Q: The target is a DUF5004 domain-containing protein, with this sequence: MKKKLLLSVSALLLLFLGYSCSDDDYLSERDIQQMIDNSLNGQWQIVPVEIAGRDWEVFENEFESYHWVTVELPELTDYIFDEGLVHAYYKFDNNAKTGLPYVKTTVGNDGIPYTETYSCDFVLGNPSTATFHLEASDAGLYDGNPPAASFQIILIW

The starting minibinder is: SKEKMRKEAFRSAIRLARHLKAQGNLKLLEKAEKLIRELKKAEEKDIPKLASKVKKLVEKVRSQ

The predicted pose of the binder on its target:
């Protein structure tokens, strides 16, 4: 066995010396090793999300307009939502990403600046969901499909 | 074509309104907001006139 296992088991056994209910309740070596590994290492999960241009839906009412896509995110549990971290990135390519919200400024054909914002909302449920938004500050919508987009969701607990 | 003109004028009027709000120019902001509402409800025949009004208001603001 690896050195980490032996050291880790010894540390955890000291912590559990005060717990005894019956002969049927003691922890196995595997159970103890799992507890040690979880205690010493963070828990991380990466969920890549690819959105084709045609996948973007339109929302429009009297006050706002934007493009949106909802994807299922069953990896987002109550525990991660309440006690952990969930965050999303926009990926420019394999070597460059930025955290959401990603706000980029451009200039309209009238010379007046406006912004486009990528953002992501997380909603707990069965399953949980992630909703990505693409919204222009001038309430503009793309005339055809918006650009395809690559996102990365990170979960830490 | 006229619906494209509506959309472009609407976007321009929104940009202008946000700009005027940031400047505190409430008089011209009111004019921009009126154009936004009119563009939303306008029939196709009226869109070119409204788009021209937006363009003129933008030019007025940019000449400051």

A: All structures and binding effects here are computed predictions, not measurements.

Q: The first trial makes two replacements in the binder, p.Ile14Arg and p.Glu30Lys. How does it fare?

A: It comes out behind in the prediction, so the starting design remains the parent, the best so far. Ile14, in helix 1, rests against target Asp138, while Glu30, in helix 2, has no steady partner on the target. The variant cannot be placed reliably, and neither replacement can be blamed alone.

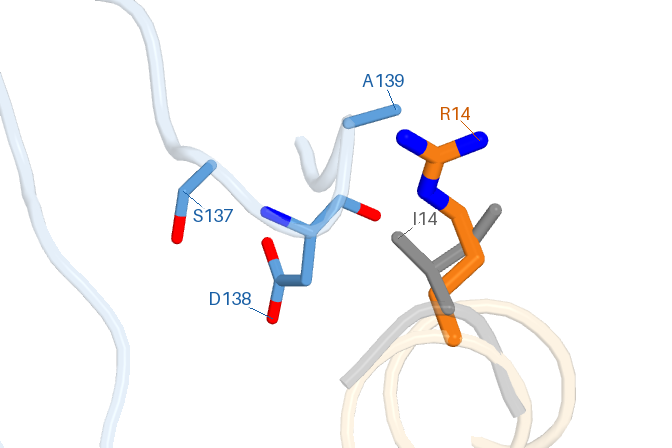
The p.Ile14Arg site, with the old side chain gray, the new one orange and target Ser137, Asp138 and Ala139 blue. Dashes in these pictures mark polar contacts in a single prediction; a bond that most other predictions lack is treated as absent in the text.

Q: What about p.Ser12Arg with p.Ile14Asn?

A: The modelled interface deteriorates, and the parent stays. The binder's Ser12 hydrogen-bonds to target Asp110, so this pair alters two contact residues in helix 1. Either could matter, and no dependable bound structure emerges to separate them.

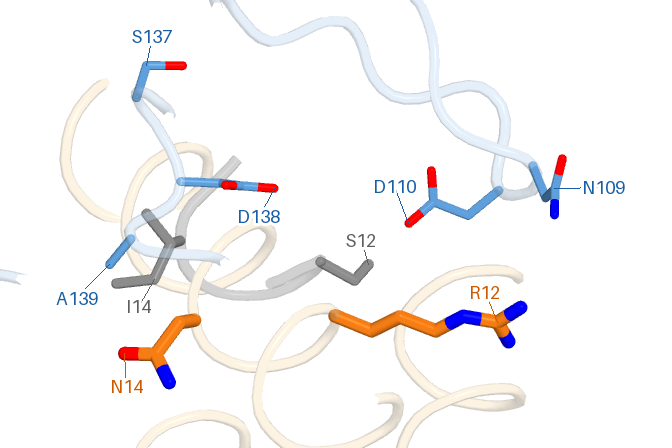
Replacements p.Ser12Arg and p.Ile14Asn near target Asp110 and Asp138.

Q: And p.Ser12Arg alone?

A: It also falls behind in the prediction and is dropped. Arginine might seem a natural partner for target Asp110, but the variant's placement is uncertain. Perhaps the site suits a small hydroxyl better than a long, charged side chain.

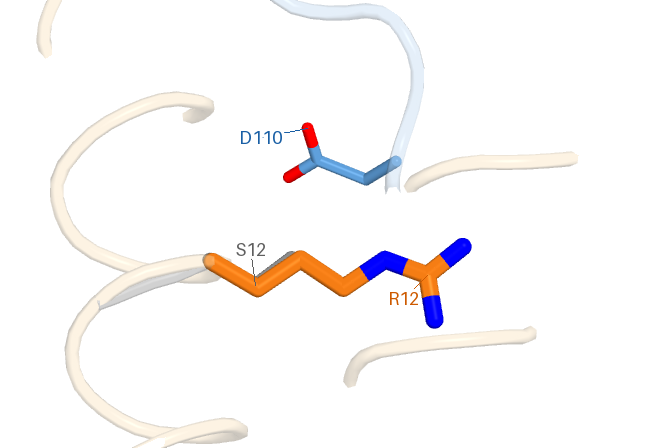
Replacement p.Ser12Arg, overlaid on the parent's pose beside target Asp110.

Q: What does p.Arg62Lys do?

A: The modelled interface improves, making this the parent. In binder helix 3, Arg62 lies against target Gly111 and hydrogen-bonds to its backbone. Lysine bonds to the backbone of neighbouring Asp110 instead, which may suit its shorter reach. Meanwhile, binder Arg15 loses its packing against Asp110.

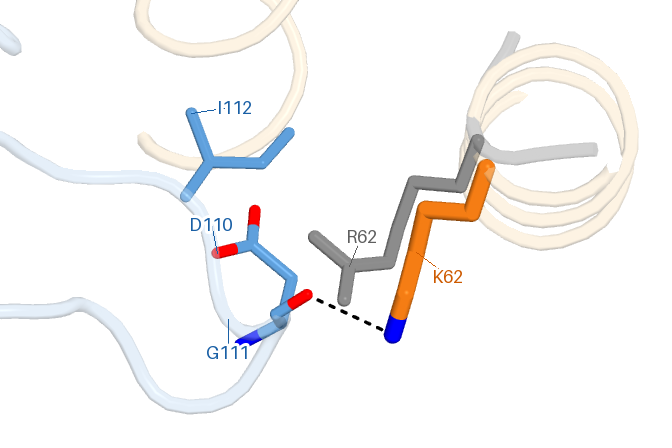
Replacement p.Arg62Lys with target Asp110, Gly111 and Ile112.

Q: How does p.Val58His compare?

A: It lands far behind in the prediction and is discarded. Val58, in helix 3, makes a hydrophobic contact with target Ile112. The larger, more polar histidine plausibly fits poorly there, though there is no reliable complex to inspect.

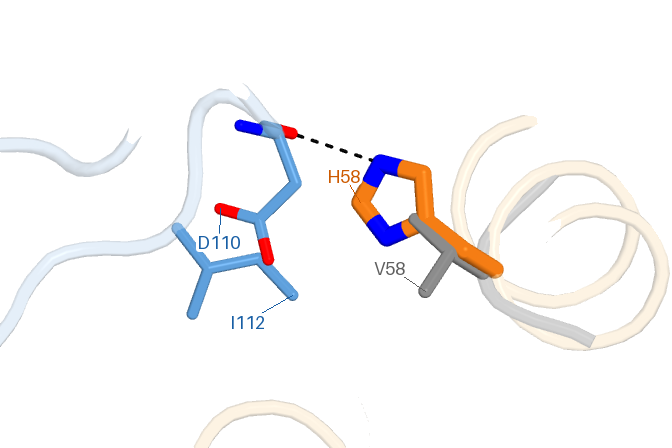
Replacement p.Val58His beside target Asp110 and Ile112.

Q: What happens with p.Arg18Asn?

A: This trial comes out far ahead in the prediction and becomes the parent. Arg18, in helix 1, only grazes target Ser137, whereas asparagine hydrogen-bonds to that residue's backbone. A short amide seems better matched to this loop than a long, flexible arginine.

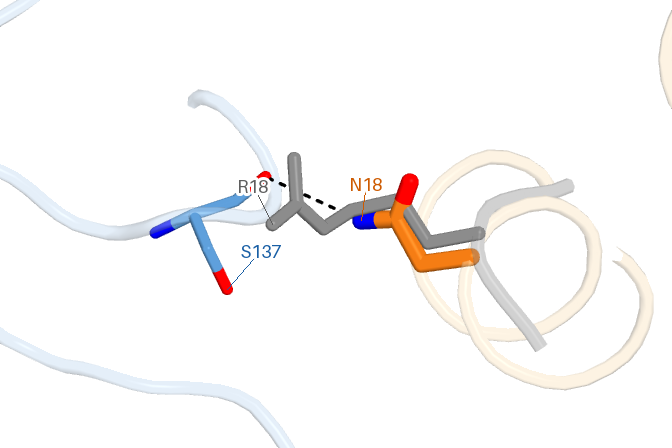
Replacement p.Arg18Asn beside target Ser137.

Q: And p.Phe10Val?

A: The modelled interface improves, and Val10 is carried forward. Phe10, in helix 1, hardly reaches target Ala139, and valine makes no consistent contact. Elsewhere, binder Lys4 gains a salt bridge to target Asp143. Removing the ring may let the helix settle differently, but the local contacts do not explain the gain.

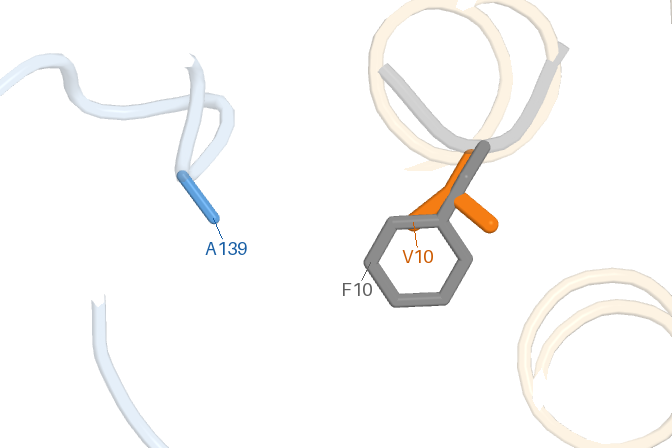
Replacement p.Phe10Val near target Ala139.

Q: What comes of pairing p.Leu16Val with p.His19Val?

A: The pair comes out ahead in the prediction, and both join the parent. Leu16 sits against target Ile112 and His19 brushes it, while each valine touches it only lightly. However, binder Arg15 regains its packing against target Asp110, and binder Lys62 now leans on Ile112. Smaller side chains may make room for these contacts, though neither replacement can be credited separately.

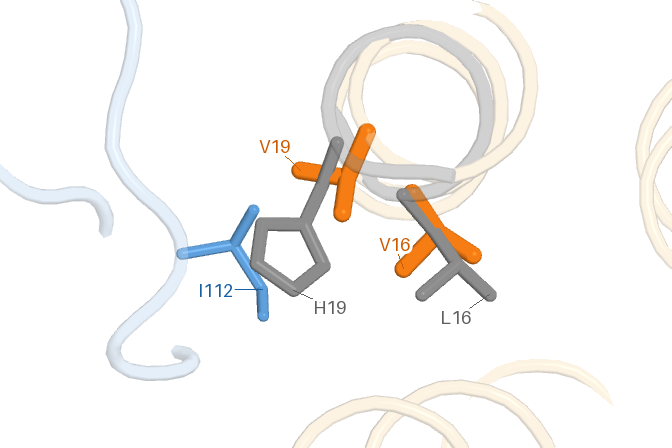
Replacements p.Leu16Val and p.His19Val around target Ile112.

Q: How about p.Arg15Lys with p.Val58Lys?

A: The modelled interface deteriorates sharply, so neither is kept. The parent's Arg15 nestles among target Gly108, Asp110, Ile112, Tyr114 and Asp138, forming salt bridges with both aspartates and a hydrogen bond with Asn109. Lysine keeps the charge but lacks the broad guanidinium group, while Lys58 puts a charge where valine meets Ile112. Either could explain why no convincing complex emerges.

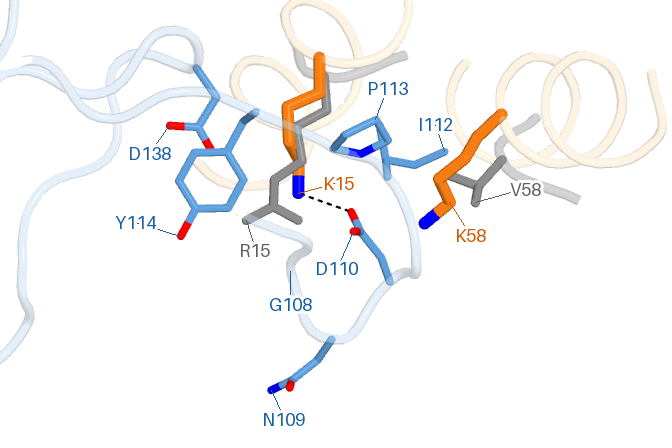
Replacements p.Arg15Lys and p.Val58Lys with target residues including Asp110, Ile112 and Asp138.

Q: Where does p.Lys62Gly rank?

A: Behind the parent in the prediction, so lysine stays. Glycine gives up both the hydrogen bond to the backbone of target Asp110 and the contact with Ile112, probably loosening the hold of helix 3.

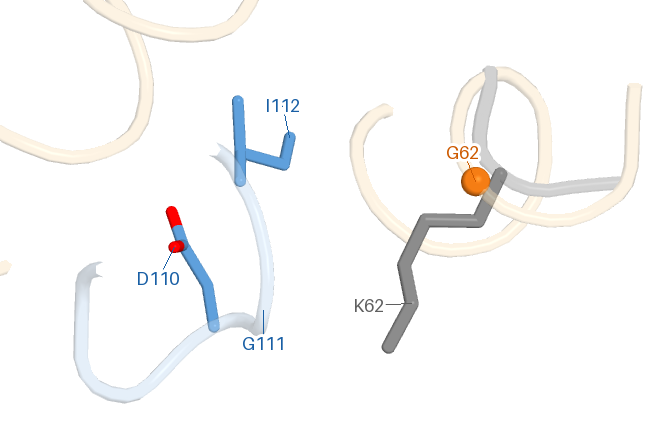
Replacement p.Lys62Gly with target Asp110, Gly111 and Ile112.

Q: What is the effect of p.Arg15Val?

A: The modelled interface deteriorates greatly, and the parent is unchanged. No trustworthy placement emerges. Short, uncharged valine cannot bridge target Asp110 and Asp138 as arginine does, a likely reason for the loss.

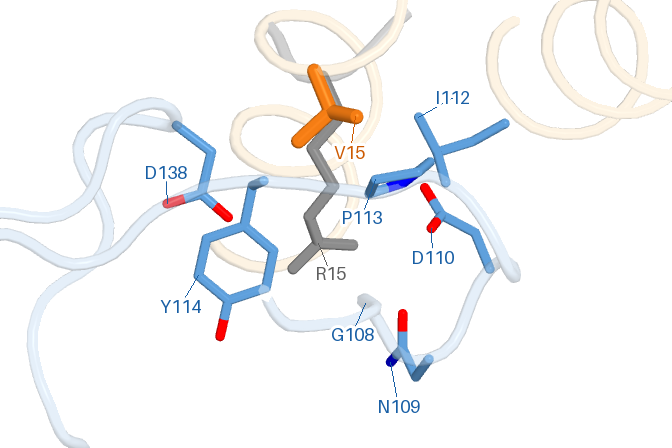
Replacement p.Arg15Val, overlaid on the parent's pose near target Asp110, Tyr114 and Asp138.

Q: And p.Ile14His?

A: It comes out behind in the prediction and is set aside. Histidine keeps isoleucine's contact with target Asp138 and adds Ala139, but binder Lys62 no longer rests on target Ile112. The local gain may come at the expense of the fit at helix 3.

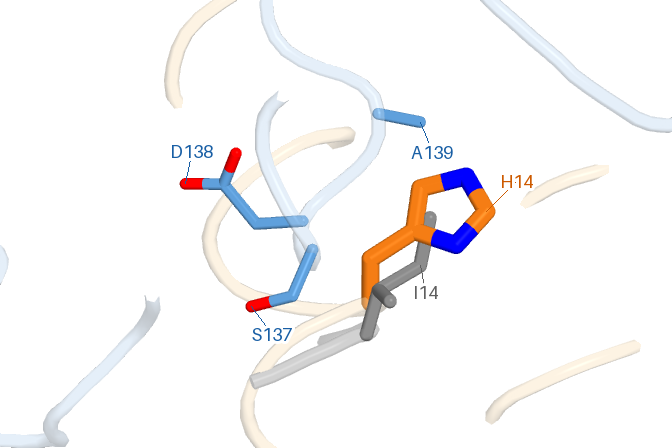
Replacement p.Ile14His with target Ser137, Asp138 and Ala139.

Q: How does the trial of p.Arg15Ser turn out?

A: Far behind in the prediction, so Arg15 stays. Of arginine's partners, serine retains only target Ile112. Binder Lys7 gains a salt bridge to target Glu60, and binder Val16 and Val19 settle against target Ile112 and Pro113, respectively. These additions apparently cannot make up for the lost network.

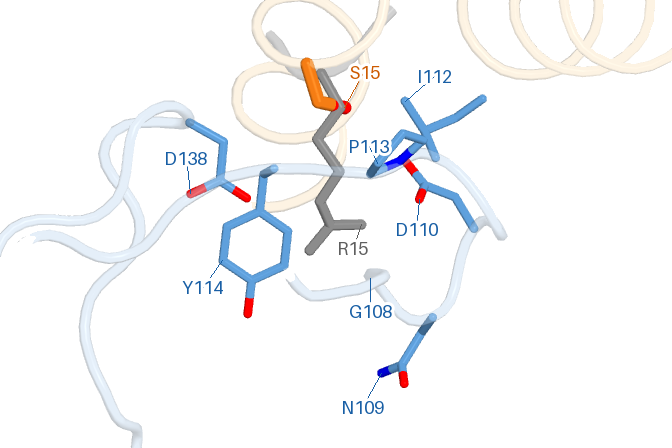
Replacement p.Arg15Ser among target Asp110, Ile112, Pro113 and Asp138.

Q: What about p.Ser12Asp?

A: The modelled interface deteriorates severely, and serine is retained. Its hydrogen bond to target Asp110 gives way to two negative charges close together. Binder Arg15 picks up target Pro113 but loses its hydrogen bond to Asn109 and its packing against Gly108 and Asp110, suggesting that repulsion disturbs the neighbouring contacts too.

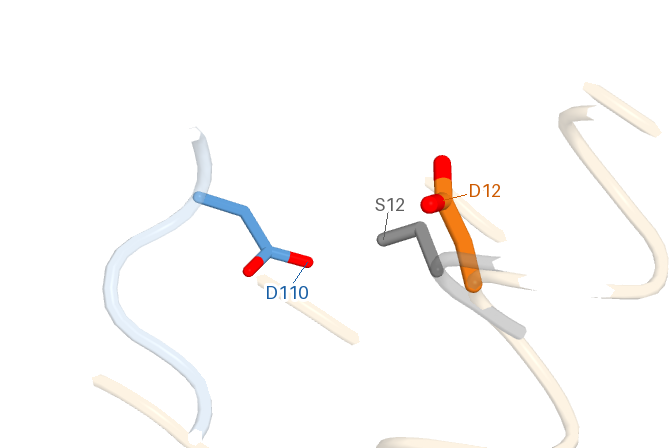
Replacement p.Ser12Asp beside target Asp110.

Q: What does p.Arg15Leu give?

A: A variant far behind in the prediction, which is not kept. Its position on the target is unresolved. Leucine offers more hydrophobic bulk than valine, but bulk seems no substitute for arginine's reach, charge and hydrogen bonding.

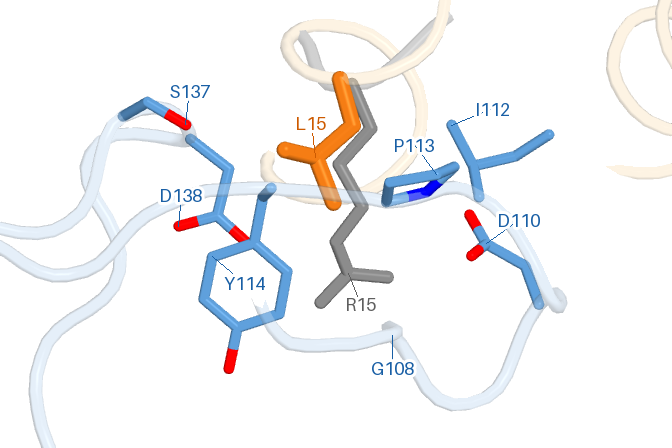
Replacement p.Arg15Leu, overlaid on the parent's pose near target Asp110, Ile112 and Asp138.

Q: And p.Arg11Met together with p.Arg15Pro?

A: The modelled interface deteriorates steeply, leaving the parent in place. Binder Arg11 hydrogen-bonds to target Tyr114, lies against Asp138 and Gly140, and forms a salt bridge with Asp138. The pair removes the charges of both arginines, and proline may also distort helix 1. No credible complex emerges, and the share due to methionine is unknown.

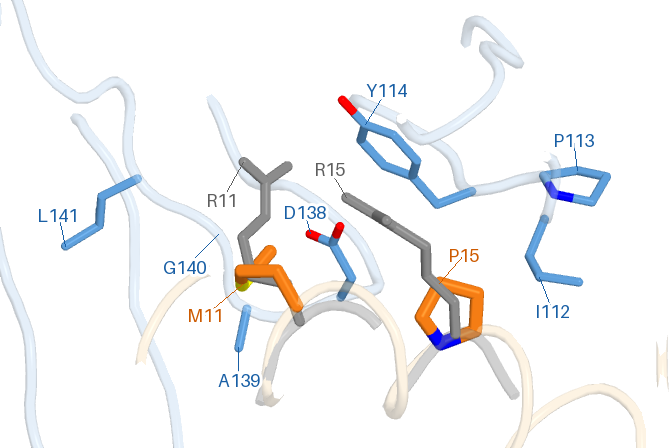
Replacements p.Arg11Met and p.Arg15Pro, overlaid on the parent's pose near target Tyr114, Asp138 and Gly140.

Q: How does p.Glu8Leu fare?

A: It comes out behind in the prediction, so Glu8 stays. This helix 1 glutamate only skims target Asn109, and leucine finds no steady partner. So small a change in contacts leaves the result unexplained.

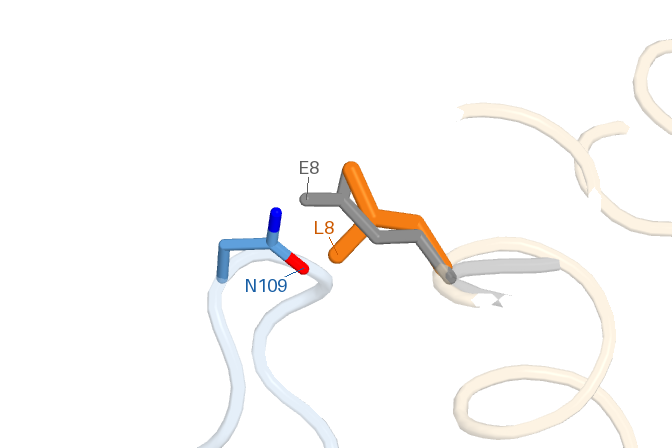
Replacement p.Glu8Leu near target Asn109.

Q: Which design ranks highest overall?

A: The one carrying p.Phe10Val, p.Leu16Val, p.Arg18Asn, p.His19Val and p.Arg62Lys. It comes out far ahead of the start in the prediction, with a confidently modelled interface.

Its sequence is: SKEKMRKEAVRSAIRVANVLKAQGNLKLLEKAEKLIRELKKAEEKDIPKLASKVKKLVEKVKSQ

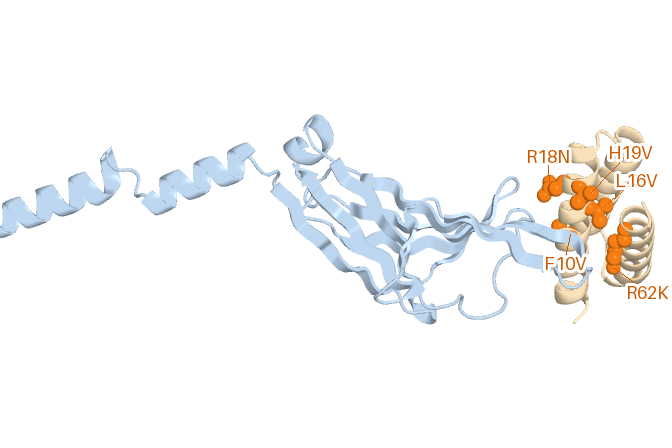
The whole final complex, with the target pale blue, the binder pale orange and side chains that differ from the start as orange spheres.

Q: What does this target want from a binder?

A: The predictions favor a helix that engages the target's loop aspartates, Asp110 and Asp138. Binder Arg15 bridges both, and every variant lacking it falls far behind. Arg11 adds bonds to target Asp138 and Tyr114, though no trial isolates its contribution. Around these arginines, the favored binder side chains are a small hydroxyl at 12 for target Asp110, isoleucine at 14 against Asp138, and a short amide at 18 for the backbone of Ser137.

On helix 3, the predictions favor a compact hydrophobic valine at 58 against target Ile112, and lysine at 62 reaching both Ile112 and the backbone of Asp110. They also prefer valine at binder position 10 and, as a pair, at 16 and 19. They disfavor arginine and especially aspartate at 12, histidine at 14 or 58, glycine at 62, leucine at 8, and giving up Arg15.